Side-chain requirements of a nanobody directed at a gamma carbonic anhydrase family protein

A binder at this site had to cover exposed hydrocarbon while accommodating the charges around it. The target, a gamma carbonic anhydrase family protein from Chloroflexota, presented a helical surface mixing leucines and histidines with acidic residues, next to nonpolar strands and polar loops. All structures and outcomes were computed rather than measured, so the predicted effects on binding may be mistaken.

Target sequence: MPRIADSTLVSETAYVIGDVEIGENSSVWHGAVIRGDLGEGQIGAGMRIGSGTHIEDNAVVHSATAIGNNVVIGHGAVVEAFKVGDNVLIGNNATLMATSEVGNFCVVAAGAVVLPGMRIPDRSFVVGAPAQIKGEVSAEHIEHMRLTRSLMAALAEEYKKDRSPVQRPE

Starting nanobody sequence: QVQLVESGGGLVRTGGSLRLSCAASGSTSRIIFWKWYRQAPGLQREWIATILTRRHIKYASSVEGRFTGSRENEETVYLYLNNLEPEDTAVYYCEVFVRDLFQSYWGQGTQVTVSS

Structure prediction before any mutation:
Amino acid sequence: MPRIADSTLVSETAYVIGDVEIGENSSVWHGAVIRGDLGEGQIGAGMRIGSGTHIEDNAVVHSATAIGNNVVIGHGAVVEAFKVGDNVLIGNNATLMATSEVGNFCVVAAGAVVLPGMRIPDRSFVVGAPAQIKGEVSAEHIEHMRLTRSLMAALAEEYKKDRSPVQRPE
Amino acid sequence: QVQLVESGGGLVRTGGSLRLSCAASGSTSRIIFWKWYRQAPGLQREWIATILTRRHIKYASSVEGRFTGSRENEETVYLYLNNLEPEDTAVYYCEVFVRDLFQSYWGQGTQVTVSS
């Protein structure tokens, strides 16, 4: 039974099920799937997603136990990592495989594949399949990530105001 | 790969107006923001405006009320320069940030010259 803050946008085509909690001012976009159906009371029971976090179209979040604040999960990304910290950008179609961990202020490039058990320290810029740490996230990168979140927040507010249900032909 | 072209600069008298444009081409499908900057001779580059959406535009205090940004479409933005003064003389640049490439791109600039 998901518990989702009232301020968080959830698309009418997103599927959110199980022991899932989502904080304030987040967004879950079209076709995204968030499944908290593996929480049996063991380590990491349930799925906790922070505030100001944006889960884009067709992303899949499953097996994760903690996703922090101010995270962008790009279109079509698959997030099965145990933990994703705060202020992280996960690029389009990136895969964070089960048991992996991503620290704070990281960028996982589009299409990257983070293998099981891989631990990505804070401020890492990560690329490739299999993923490798290419460098450190700079202050300029952090500002660009903040502006990306600001755009997502603005779009979510516009969507809430202008939302028109898709009319299906009868 | 993204290319940016600024245009619309020129010579105008004090009190005049210009419209600058910045057009992007290439792999532009995910531009997060556009920024306008200017650089006067012998000075450091100055931030002028950030355009996120049609309704979310921020300006430097030095130009607020006189300059107006607008987002034409996914590939073009404008900067309307009104009530121009000689101290507005500079090369005006735009920057875009492309999310999928996680990279910023810059144009070559367009010269604005304001005469008394």

Numbering is sequential along each chain, with no antibody scheme applied. Initially, the binder's CDR1 lay against target His144, Leu147, Thr148 and Leu151, CDR2 reached along the helix to Glu158, and CDR3 extended to the strands and loops. Each round modified, and was compared with, the best design so far, called the template.

Round 1 combined Phe102Trp and Ser104Tyr in CDR3, and predicted affinity fell. Binder Phe102 had nestled among target Val107, Phe125, His141 and Met145, while Ser104 had grazed Glu140 and His144. The variant could not be placed reliably, perhaps because one or both larger rings lacked room.

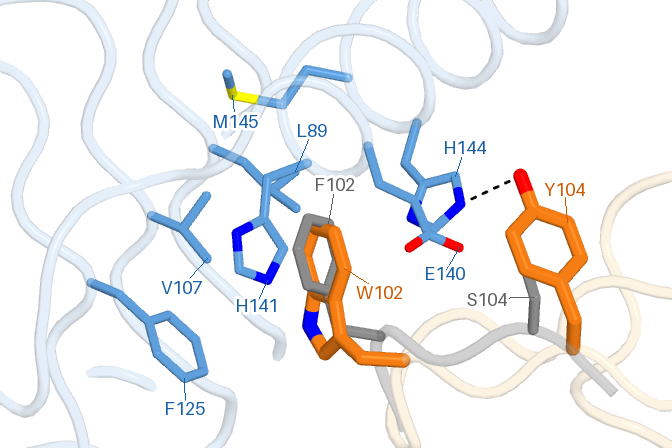
Phe102Trp and Ser104Tyr near target Val107, Phe125, His141 and His144, with old side chains gray, new ones orange and target residues blue. Dashes in these pictures mark polar contacts in a single prediction; the text counts only contacts that most of the models share.

In round 2, Thr53Leu in CDR2 was predicted to be tolerated, without gain. Threonine had only brushed target Leu151, Ala154 and Glu158, whereas leucine rested against Leu151, Ala154 and Leu155. The added nonpolar contact brought no evident benefit, and threonine was kept.

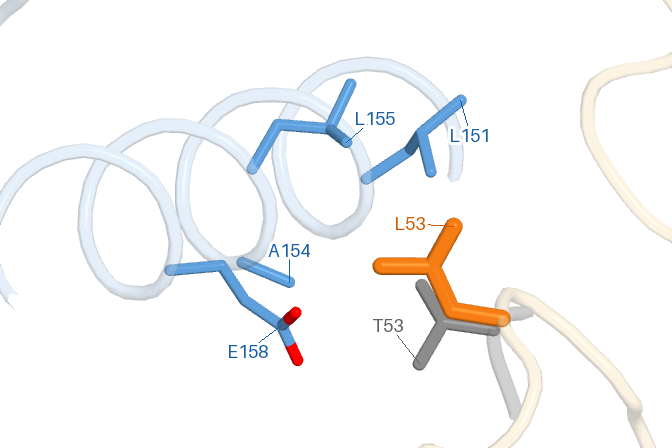
Thr53Leu beside target Leu151, Ala154, Leu155 and Glu158.

Round 3 introduced Ile31Leu and Lys35Arg in CDR1; the design ranked better and became the template. Position 31 made no lasting contact in either form. Lys35 had skimmed target Leu147, but arginine lay against it and formed a salt bridge with Glu143. Its longer reach was the likelier cause, although neither replacement was tested alone.

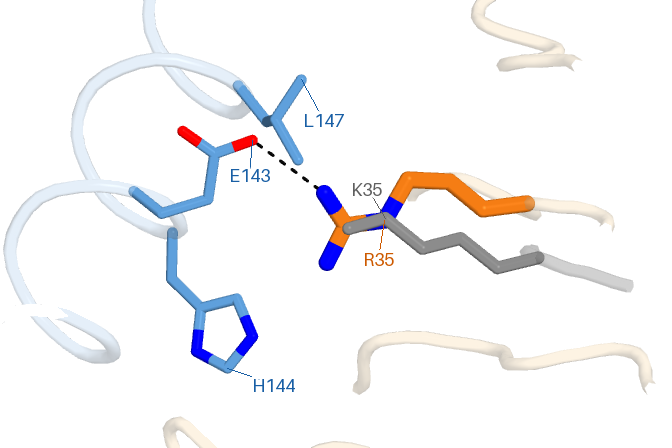
Lys35Arg with target Glu143, His144 and Leu147.

With Arg99Thr in round 4, predicted affinity fell sharply. This CDR3 arginine had formed a salt bridge with target Glu56 and a hydrogen bond with Asn92. The variant had no dependable binding geometry, suggesting that short, neutral threonine could not anchor CDR3 to those loops.

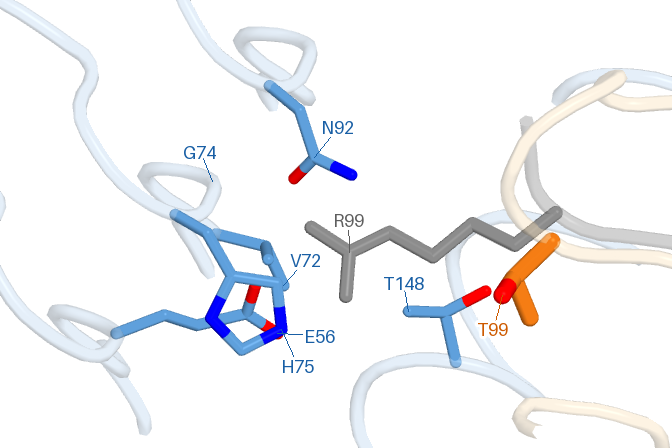
Arg99Thr near target Glu56, His75 and Asn92.

Round 5 paired Arg35Lys with His56Tyr, and the design ranked far worse. Binder Arg35 had engaged target Glu143 and Leu147, while His56 in CDR2 had touched Ala154 and hydrogen-bonded to Glu158. No convincing complex emerged. Since the starting design had accommodated Lys35, the bulky tyrosine may have contributed.

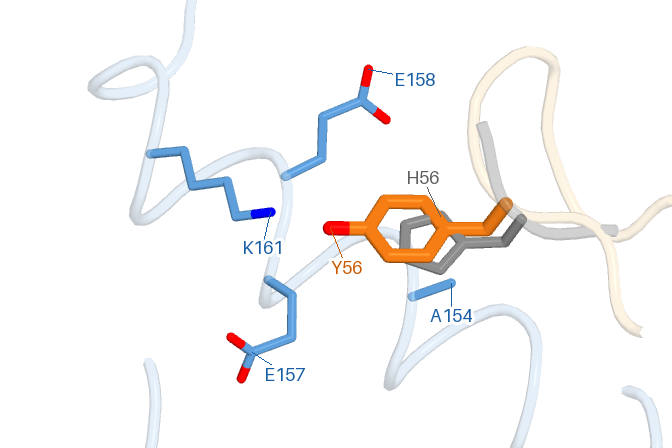
His56Tyr beside target Ala154, Glu157, Glu158 and Lys161.

Phe33Tyr, in round 6, was predicted to be advantageous and entered the template. The CDR1 phenylalanine had lain against target His144 and Leu147. Tyrosine kept the Leu147 contact and hydrogen-bonded to His144, including its backbone. The hydroxyl evidently supplied a polar partner without sacrificing the ring's nonpolar contact.

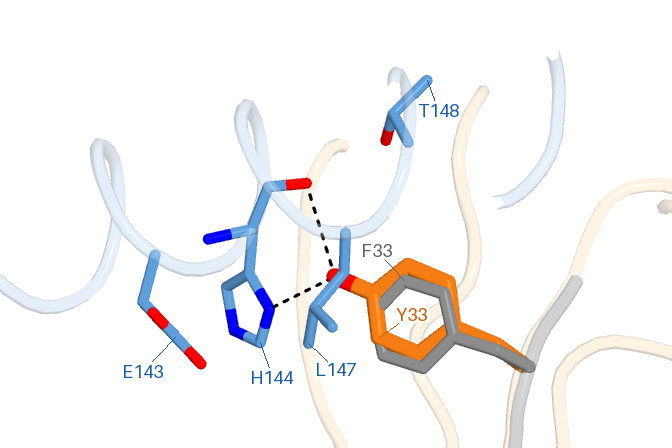
Phe33Tyr with target His144, Leu147 and Thr148.

Under Arg35Ser and Thr53Asp in round 7, the modelled interface deteriorated severely. Serine lost the arginine's contacts with target Glu143 and Leu147. Aspartate gave up the hydrogen bond that Thr53 now made to Glu158 and merely grazed Leu151 and Leu155, probably a poor setting for a carboxylate. Binder Tyr33 also lost hydrogen bonding to His144.

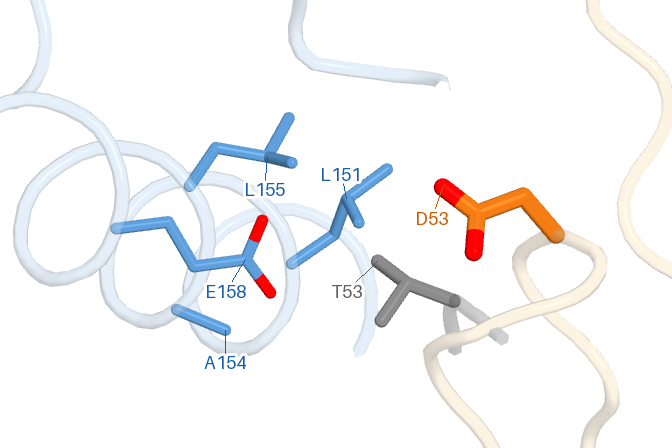
Thr53Asp near target Leu151, Leu155 and Glu158.

Round 8 tested Ser104Asp alone, and it ranked worse. Serine had hydrogen-bonded to target His144; aspartate only leaned on that residue and brought its negative charge close to Glu140. The lost bond, the repulsion or both could account for the decline.

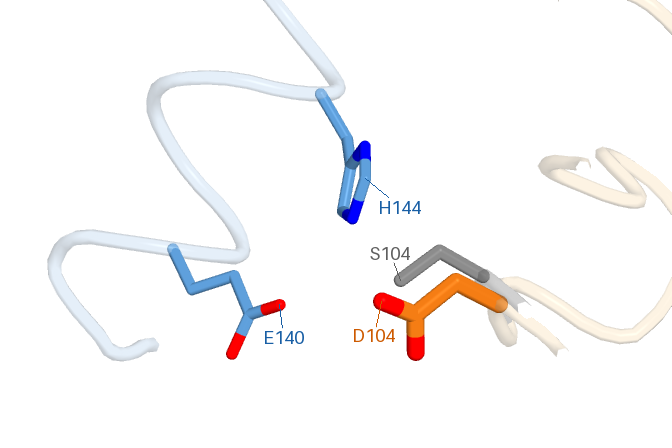
Ser104Asp between target Glu140 and His144.

In round 9, Tyr33Phe and Arg99Gln together lowered predicted affinity. Phenylalanine touched target His144, Leu147, Thr148 and Leu151 but could not reproduce the tyrosine's hydrogen bonds. Neutral glutamine lost the Glu56 salt bridge and found no stable partner, and the binder shifted. Both losses agreed with earlier rounds, though their shares were inseparable.

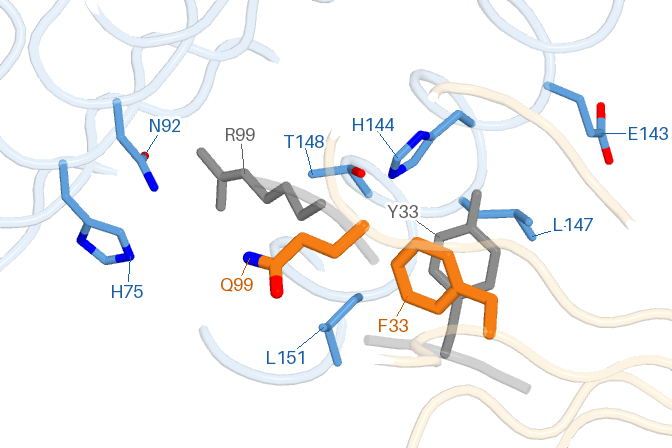
Tyr33Phe and Arg99Gln with target His75, Asn92, His144 and Leu147.

The round 10 design, carrying Arg35Ser and Leu52Phe, ranked worse. Serine again forfeited the salt bridge to target Glu143. In CDR2, phenylalanine contacted Leu147 and Leu151, where leucine had met Ser150 and Leu151. Binder Thr53 lost its hydrogen bond to Glu158, hinting that the ring displaced its neighbours.

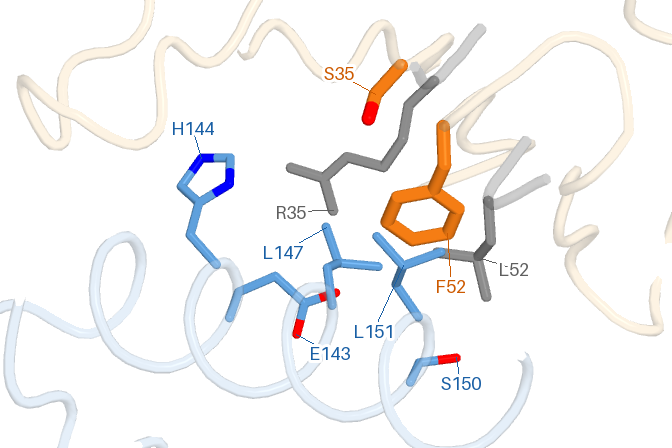
Leu52Phe and Arg35Ser with target Glu143, Leu147, Ser150 and Leu151.

Arg55Ser and Asp100Ala, in round 11, were predicted to be highly damaging. In CDR2, the arginine's salt bridge to target Glu158 was reduced to a hydrogen bond from serine. In CDR3, alanine could not maintain the aspartate's hydrogen bond to Asn92. Weakening both ends of the interface plausibly explained the size of the decline.

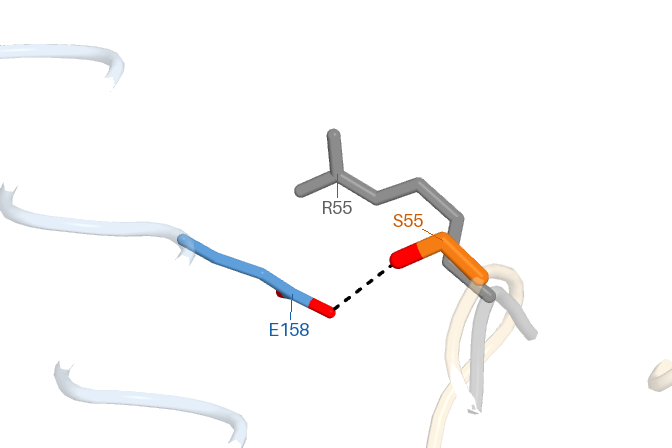
Arg55Ser beside target Glu158.

Round 12 joined Leu52Phe to Phe102Gly, and predicted affinity dropped steeply. Binder Leu52 had covered target Ser150 and Leu151, and Phe102 had sat among Val107, Phe125, His141, His144 and Met145. The variant's placement was uncertain. Because Phe52 had allowed a defined complex in round 10, emptying the largely hydrophobic pocket was the stronger suspect.

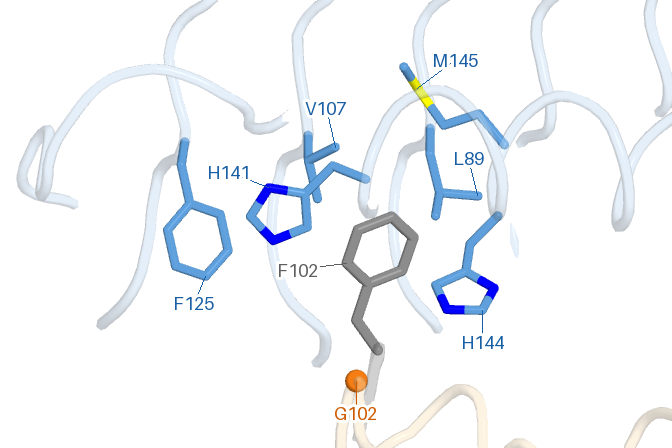
Phe102Gly amid target Val107, Phe125, His141 and Met145.

With Ile32Asn and His56Lys in round 13, the modelled interface improved, and both were carried forward. Binder Ile32 had by then no persistent contact, and asparagine only brushed target Leu151. Lysine retained the Ala154 contact but lost the histidine's hydrogen bond to Glu158. These contacts did not explain the gain, though a positive charge might suit this acidic stretch. Elsewhere, binder Arg99 reached target Leu89, and Ser104 lost its bond to His144.

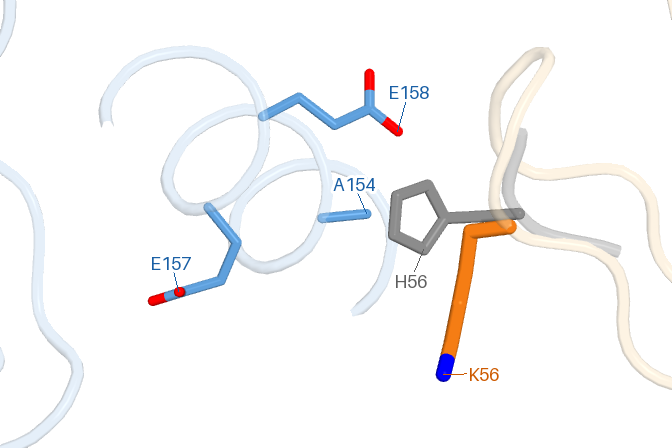
His56Lys near target Ala154, Glu157 and Glu158.

Leu52Met, in round 14, ranked far worse. Methionine preserved the contacts with target Ser150 and Leu151 and added Leu147, but neighbouring binder Thr53 lost Leu155 and Glu158. As with phenylalanine, a longer side chain appeared to unsettle CDR2. The lost hydrogen bond alone seemed insufficient to explain this, since Leu53 had been tolerated earlier.

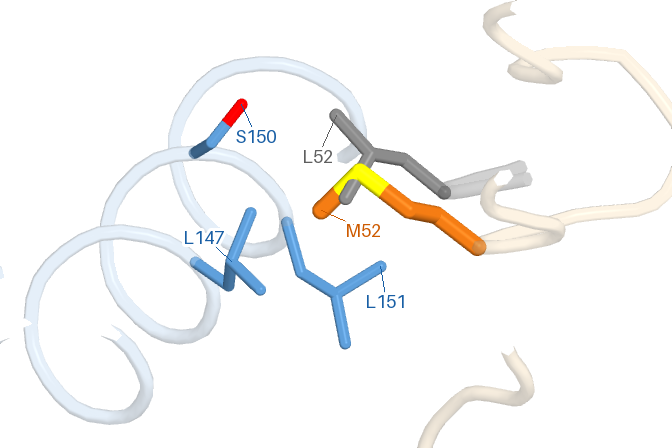
Leu52Met with target Leu147, Ser150 and Leu151.

Round 15 combined Trp34Phe with Ser104Asp and left predicted affinity essentially unchanged, so neither was adopted. Position 34 in CDR1 stayed clear of the target, while aspartate again touched His144 and approached Glu140. Unlike in round 8, Ser104 had no hydrogen bond to lose, which may explain the milder result, although compensation by Phe34 remained possible.

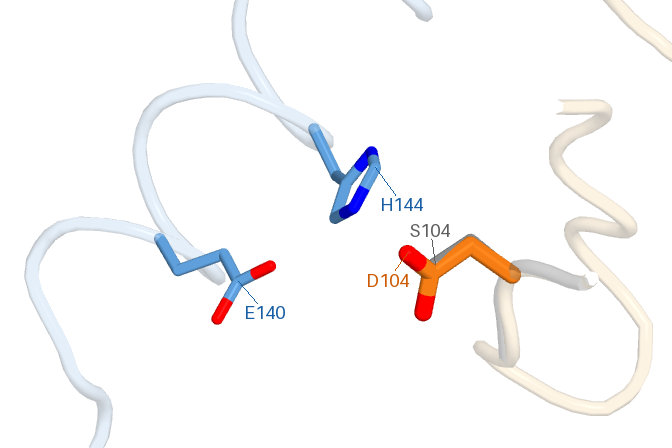
Ser104Asp next to target Glu140 and His144.

In round 16, Arg55Glu with Phe102Tyr was predicted to be damaging. Arginine had lain against target Glu158 and formed a salt bridge with Asp162; glutamate engaged neither, as expected among like charges. Tyrosine kept most of the pocket contacts and hydrogen-bonded to the backbone of His141 and Met145. The charge reversal was therefore the more probable cause, though it was not isolated.

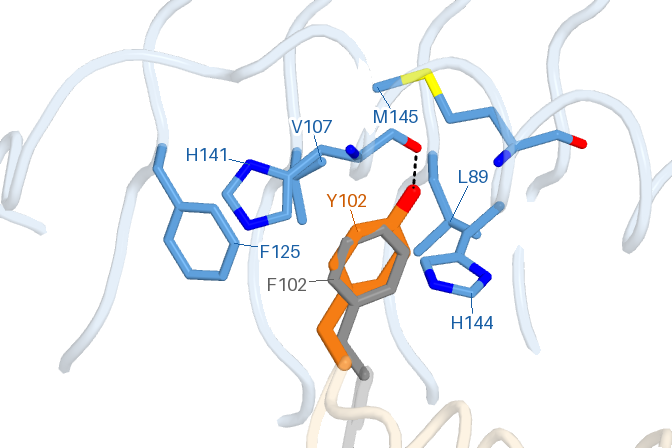
Phe102Tyr among target Leu89, Val107, Phe125, His141 and Met145.

The best design overall was the round 13 template, carrying Ile31Leu, Ile32Asn, Phe33Tyr, Lys35Arg and His56Lys. It ranked far better than the start, with moderate confidence in its predicted interface.

Final nanobody sequence: QVQLVESGGGLVRTGGSLRLSCAASGSTSRLNYWRWYRQAPGLQREWIATILTRRKIKYASSVEGRFTGSRENEETVYLYLNNLEPEDTAVYYCEVFVRDLFQSYWGQGTQVTVSS

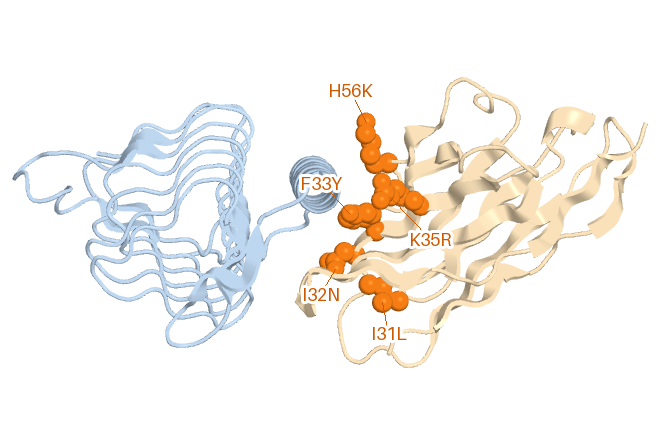
The final complex, with the target pale blue, the binder pale orange and side chains differing from the start as orange spheres.

The predictions favored a binder with nonpolar contacts along the helix and basic side chains facing the surrounding acids: Arg35 at target Glu143, Arg55 at Glu158 and Asp162, and Arg99 at Glu56. Binder position 33 preferred tyrosine, which could both cover target Leu147 and hydrogen-bond to His144, and position 52 preferred compact, branched leucine against Ser150 and Leu151. The best models also kept Phe102 in the pocket around target Val107 and Phe125, Asp100 bonded to Asn92, and Lys56 beside Ala154, though these were varied only in pairs.

The predictions disfavored shortening or neutralizing those arginines, lengthening residue 52, and designs that emptied or crowded the pocket at 102. Acidic replacements at 53, 55 and 104 never featured in an improvement. Additional contacts did not by themselves raise predicted affinity; the useful ones appeared to match a nearby charge or hydrogen-bonding group while leaving the neighbouring residues in place.